The surface this binder covers is a sheet of β strands edged by loops, with greasy patches between lysines and acidic residues. It belongs to the BppU N-terminal domain-containing protein from Lactobacillus, and the binder is a nanobody. Everything below, structures and outcomes alike, comes from a prediction model; no experiment has tested it.

Target sequence: MINRIILDLSKKNNSLNEIIRLRQGENNSTEIQATVTANNQVYDLGGSAVELHMKKPDYEVYVEKATINNNEIICKLTSDAVKFAGKATAYFQITNKNSVVTTEDFKLDILPALNPVKKKDPNEPQPIDLQILK
Starting nanobody sequence: QVQLQESGGGLVQAGGSLRLSCAASGNIFSRLPMGWYRQAPGKEREFVASILRLGDTFYADSVKGRFTISRDNAKNTVYLQMNSLKPEDTAVYYCAVVQREFGSDDGLYRYWGQGTQVTVSS

Predicted complex (target, then binder):
Amino acid sequence: MINRIILDLSKKNNSLNEIIRLRQGENNSTEIQATVTANNQVYDLGGSAVELHMKKPDYEVYVEKATINNNEIICKLTSDAVKFAGKATAYFQITNKNSVVTTEDFKLDILPALNPVKKKDPNEPQPIDLQILK
Amino acid sequence: QVQLQESGGGLVQAGGSLRLSCAASGNIFSRLPMGWYRQAPGKEREFVASILRLGDTFYADSVKGRFTISRDNAKNTVYLQMNSLKPEDTAVYYCAVVQREFGSDDGLYRYWGQGTQVTVSS
């Protein structure tokens, strides 16, 4: 699932981005493609390193490397990023030898993982109790 | 909140080496970008090197190839290995950490250490 967002460096109460929704425990299946703006113009990412910084639902901060392709930030969320269900807040940190800048925050909603339904051996019993717990 | 302590400075002859250390205290330092700046007498403080949480590094052109920055996230410590030192490298070297709080419009906060003197004699 590709999520295209626009993130501003000025942080002038720009909250036009939709909340990114995904499911707990997914690995590299959710991709963020971000365009960065400053002063109403696209910001040049050339020569920069980009990190995703995320406050996870357990309030721990998670950091993950992002890449740059065609002057867009490309970030594939790992299972470690989405380990816990709930609301998360993130931003991208953009660093080069002259500066460190950060984008405005964007929001994620990590939906609870359903109990996995294994493909059954026809002779194995279904663990019914997992269906009742939540 | 953030406290930084530099060490490893001193007097060295040109061509020599020194290793600077910067120990950081407080919460969540292993996630912060860390770096080194320097200030020679009568000059403005200038960037030397930085290292990101995930290992990316940046160097000023004047030190590239001679200085190496590294970090030990378990110890919340950053190192600057300075080789082939020149008299022009004489300065007070400052450790710095950059922090950004979630939900803040205030942008980035930069915290400075007290500095350690490096003197390179000719």

Residues are counted straight along each chain, not by an antibody numbering scheme. In the starting model, the nanobody's CDR1 places R31 against target E60 and V61. CDR2 lays L52, R53, L54, D56 and F58 across target strand residues including E51, V63 and K65. CDR3 brings R100, F102, G103 and L108 to the strands and to the loop holding target D105. Each mutant below is compared with the parent, the best design so far; a change is carried forward only if the mutant is predicted to beat it.

Mutant 1: L54H + R100M

The starting design is the parent. In CDR2, L54 packs on target E51, V63, E64 and K65, and its backbone hydrogen-bonds to E51. In CDR3, R100 forms a salt bridge with target D105, hydrogen-bonds to T102 and to the backbone of T103, and packs on Y91. Tell me what L54H + R100M does to affinity for the target.

Prediction: Lowers it, by a large margin. The model no longer places the binder with confidence, so no new contacts can be read. Methionine has no charge to offer D105, and histidine is more polar than leucine; either loss may matter, and the pair cannot be separated here. The parent stays.

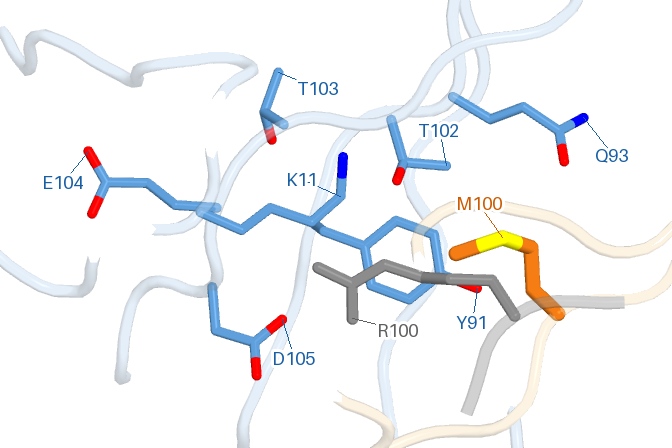
R100M in close-up, with the old side chain gray, the new one orange and target residues including Y91, T102 and D105 blue. Dashes in these pictures mark polar contacts in a single prediction; the text counts only contacts that most of the models share.

Mutant 2: L108Y

L108, late in CDR3, packs on target V100 and V101, two greasy strand residues. If L108Y were made, would binding to the target suffer?

Prediction: Yes, binding would suffer badly. No trustworthy pose emerges for Y108. Tyrosine is bulkier than leucine and carries a polar hydroxyl, which may suit this spot poorly. The parent is still the starting design.

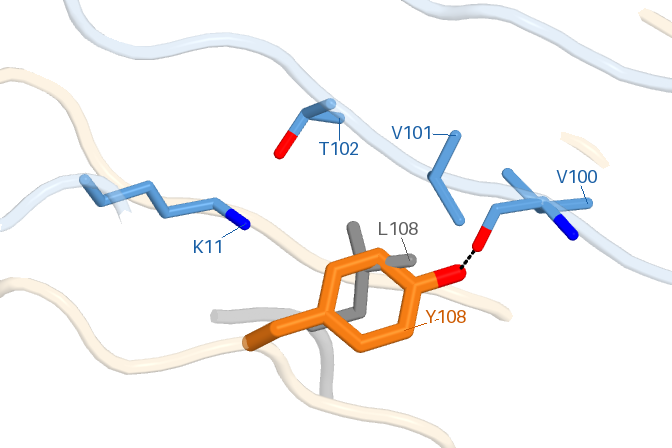
L108Y in close-up, with target K11, V100, V101 and T102.

Mutant 3: L108P

The same leucine, on the same two valines, now gives way to a compact, rigid residue. How does L108P change affinity for the target?

Prediction: Probably raises it, by a clear step. P108 packs on target T102 instead of the valines, and the backbone of neighboring G107 gains a hydrogen bond to target K11. A likely reason is that proline is small and greasy enough to fit while the loop settles into a useful shape. L108P is carried forward into the new parent.

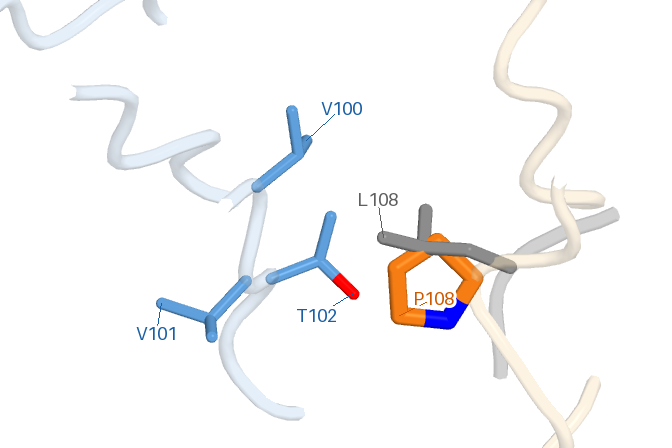
L108P in close-up, with target V100, V101 and T102.

Mutant 4: F58V

F58, at the end of CDR2, packs on target A49, T95, N96 and K97. In terms of binding, is the F58V variant an improvement or a regression over the parent?

Prediction: A regression, and a large one. The model gives no reliable placement for V58. Valine is much smaller and lacks the aromatic ring, so it probably cannot cover the same four residues. The parent keeps F58.

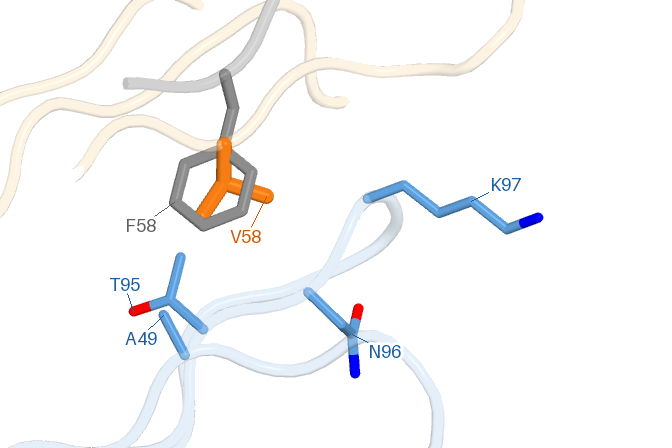
F58V in close-up, with target A49, T95, N96 and K97.

Mutant 5: G103S

G103 sits in CDR3, where its backbone hydrogen-bonds to target D105. Serine adds only a small polar side chain. Give a verdict on G103S: tighter, looser, or same binding?

Prediction: Looser, by a wide margin. The pose becomes uncertain, so the fate of the D105 hydrogen bond is unknown. Glycine is the smallest and most flexible residue, and even a modest side chain may disturb the loop here. The parent is unchanged.

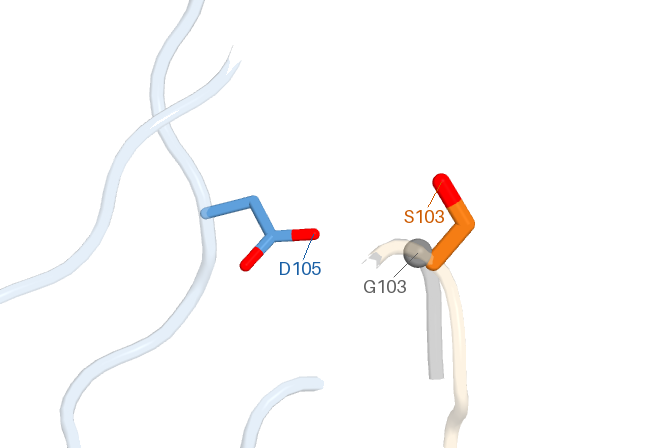
G103S in close-up, with target D105.

Mutant 6: R53K

R53, in CDR2, packs on target V63. Lysine keeps the positive charge and a long side chain. Tell me what R53K does to affinity for the target.

Prediction: Leaves it about unchanged. K53 still packs on V63, and one long basic side chain probably does much the same work as the other. With no gain to carry forward, the parent keeps R53.

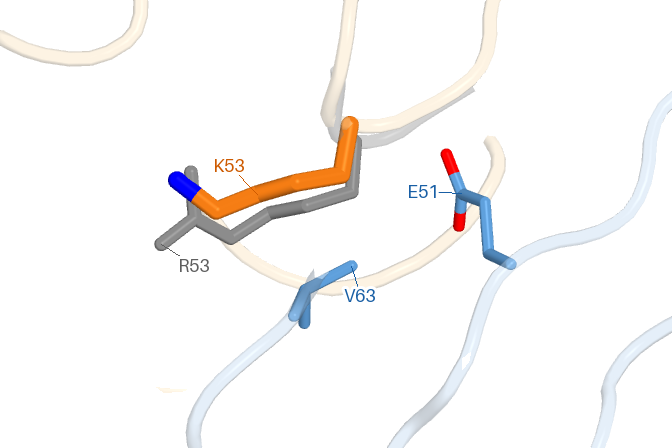
R53K in close-up, with target E51 and V63.

Mutant 7: R100E + G103K

Both changes fall in CDR3. R100 holds target D105 by a salt bridge and also contacts Y91, T102 and T103; G103 hydrogen-bonds to D105 through its backbone. If R100E + G103K were made, would binding to the target suffer?

Prediction: Yes, severely. Neither new residue can be placed with confidence. Glutamate would set a negative charge near the negative D105, a plausible source of repulsion, but the lysine arrives at the same time and the blame cannot be divided. The parent stays.

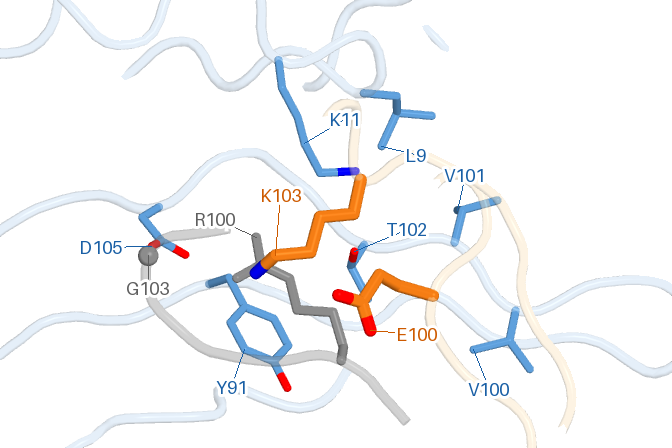
R100E + G103K laid onto the earlier design's pose, with target residues including Y91, T102 and D105.

Mutant 8: L54P + F102H

L54 packs on target E51, V63, E64 and K65. F102, in CDR3, packs on six target residues: H53, M54, K55, V61, T89 and Y91. How does L54P + F102H change affinity for the target?

Prediction: Probably lowers it, and by a lot. The model finds no dependable arrangement. Histidine is smaller and more polar than phenylalanine, and proline is more compact than leucine, so greasy cover is probably lost at both places; which loss weighs more is not shown. The parent is unchanged.

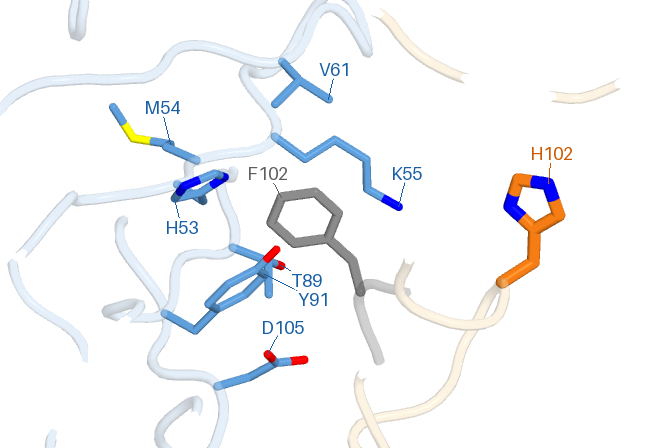
F102H laid onto the earlier design's pose, with target residues including M54, V61 and Y91.

Mutant 9: L54N

Here L54 changes alone, giving up its packing on target E51, V63, E64 and K65 for a polar side chain. In terms of binding, is the L54N variant an improvement or a regression over the parent?

Prediction: A regression, again a large one. The pose is too uncertain to show what N54 touches. Asparagine lacks leucine's greasy bulk, as do the histidine and proline tried here earlier, and that shared lack is the likeliest reason. L54 remains in the parent.

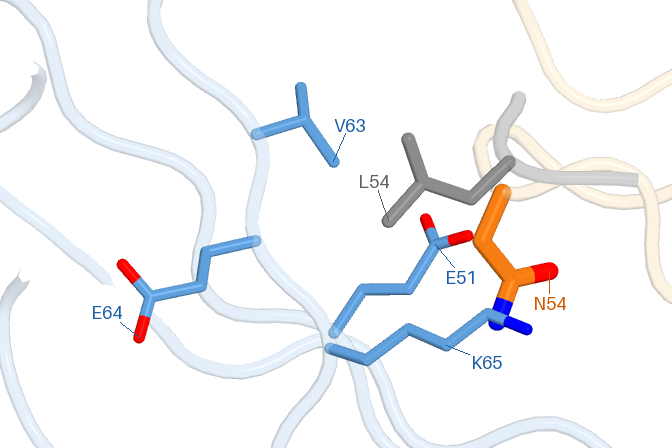
L54N laid onto the earlier design's pose, with target E51, V63, E64 and K65.

Mutant 10: D105T + G107T

In the parent's CDR3, the binder's own D105 packs on target K11, and the backbone of G107 hydrogen-bonds to that same lysine. Give a verdict on D105T + G107T: tighter, looser, or same binding?

Prediction: Looser, by a large margin. Confidence in the pose is lost. Threonine has no negative charge to set beside a lysine, and it is bulkier than glycine; either could be the cause, and the double mutant does not say which. The parent stays.

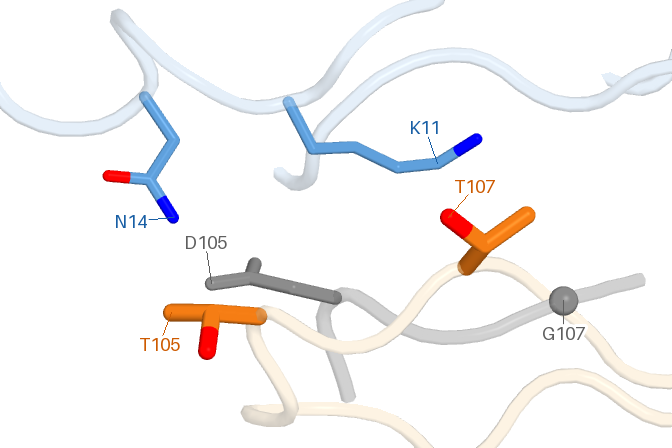
D105T + G107T in close-up, with target K11 and N14.

Mutant 11: P33V

P33, in CDR1, packs on target Q93, a polar strand residue. Tell me what P33V does to affinity for the target.

Prediction: Raises it, clearly. V33 packs on target V100 instead of Q93. One greasy side chain meeting another is a good match, and this probably helps. P33V joins L108P in the new parent.

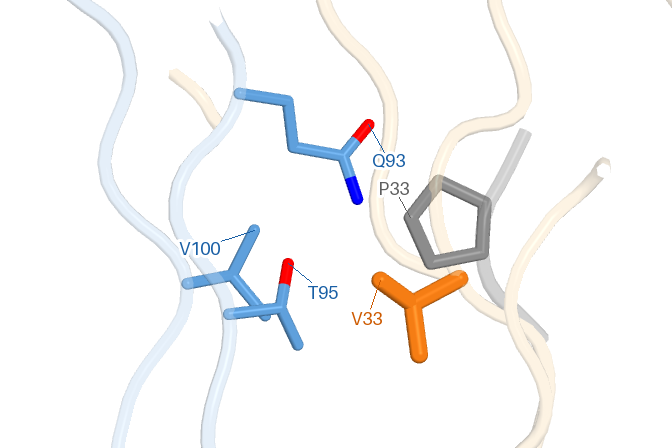
P33V in close-up, with target Q93, T95 and V100.

Mutant 12: D56P

D56, in CDR2, forms a salt bridge with target K65 and packs on A49, though it also lies near E51, which carries the same negative charge. If D56P were made, would binding to the target suffer?

Prediction: Yes, binding would suffer, though this time the drop is plain rather than large. P56 keeps only a light contact with E51. Proline is uncharged and cannot replace the salt bridge to K65, a loss that probably outweighs any relief from E51. The parent keeps D56.

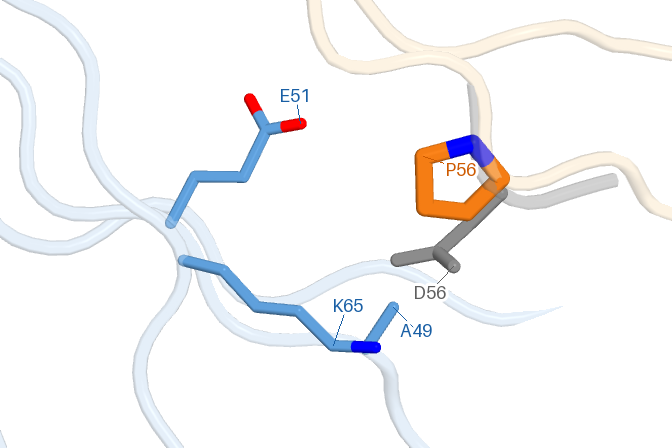
D56P in close-up, with target A49, E51 and K65.

Mutant 13: G103R

G103 is again the position, with its backbone hydrogen bond to target D105. Arginine would bring a positive charge toward that acidic residue. How does G103R change affinity for the target?

Prediction: Probably lowers it, by a large amount. No confident placement of R103 results. An attractive charge does not appear to rescue the change, so the added side chain itself is the likelier problem, in keeping with G103S. The parent stays.

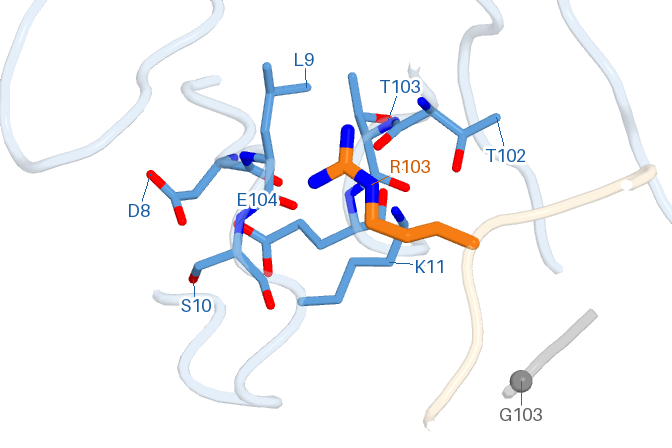
G103R laid onto the earlier design's pose, with target residues including K11, T102 and T103.

Mutant 14: D56Y + P108K

D56 still holds target K65 by a salt bridge and packs on A49, while P108 rests only lightly on V100 and T102. In terms of binding, is the D56Y + P108K variant an improvement or a regression over the parent?

Prediction: A regression, and a large one. The model cannot settle the pose. Tyrosine removes the charge that pairs with K65, and lysine puts a charge where a small greasy residue sat; the two effects are not separated. Neither change is kept.

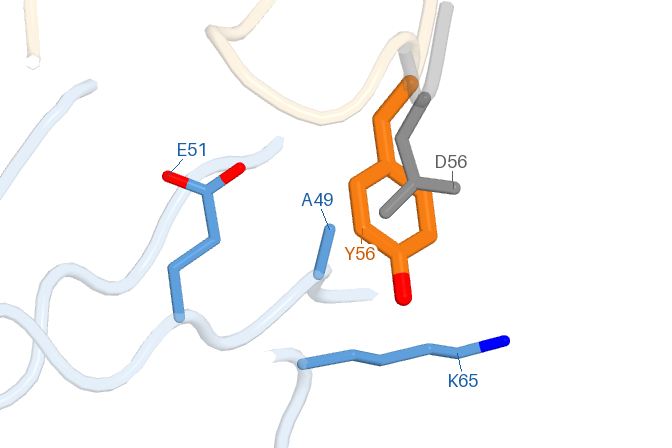
D56Y in close-up, with target A49, E51 and K65.

Mutant 15: R53Y + Y109K

R53 packs on target V63. Y109, near the end of CDR3, has no steady contact with the target. Give a verdict on R53Y + Y109K: tighter, looser, or same binding?

Prediction: Tighter, by a large margin. Y53 still packs on V63, and its backbone now hydrogen-bonds to target E51. In CDR1, R31 gains a salt bridge with E60, a hydrogen bond to the backbone of V61, and packing on V63. K109 still touches nothing steadily. An aromatic ring against V63 may help, but the changes came together, so the credit stays shared. Both are carried forward.

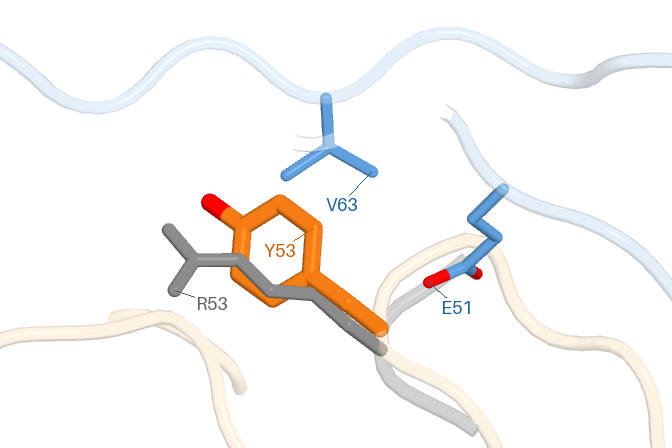
R53Y in close-up, with target E51 and V63.

The design to keep

The last mutant is the overall best, predicted to bind far more tightly than the starting design, with a confident modelled interface. It carries P33V, R53Y, L108P and Y109K.

Final nanobody sequence: QVQLQESGGGLVQAGGSLRLSCAASGNIFSRLVMGWYRQAPGKEREFVASILYLGDTFYADSVKGRFTISRDNAKNTVYLQMNSLKPEDTAVYYCAVVQREFGSDDGPKRYWGQGTQVTVSS

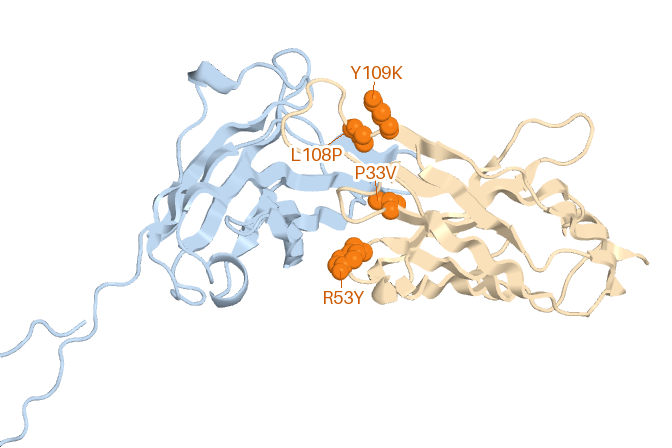
The whole final complex, target pale blue and binder pale orange, with the side chains that differ from the start as orange spheres.

What this surface asks for

The predictions favor a binder that keeps greasy bulk at L54, where none of the three replacements held up, though two came with partners. F58 should stay large and aromatic. F102 probably should too, but it was changed only alongside L54. Charge needs matching: an acid at 56 to pair with target K65, and a base at 100 to meet target D105, the latter inferred from double mutants alone. The binder's D105 and G107, which meet target K11 and K12 in the models, are also best left alone, though they were tested only together.

Position 103 favors glycine; small and large side chains alike are predicted to be costly. Position 108 favors compact proline, with tyrosine a poor choice and lysine a doubtful one. Position 33 favors valine, facing target V100. Position 53 is more forgiving: arginine and lysine look equivalent, and tyrosine appears in the best design, though its share of that gain is unproven. Above all, avoid polar swaps at greasy contacts, lost or reversed charges, and added bulk at G103.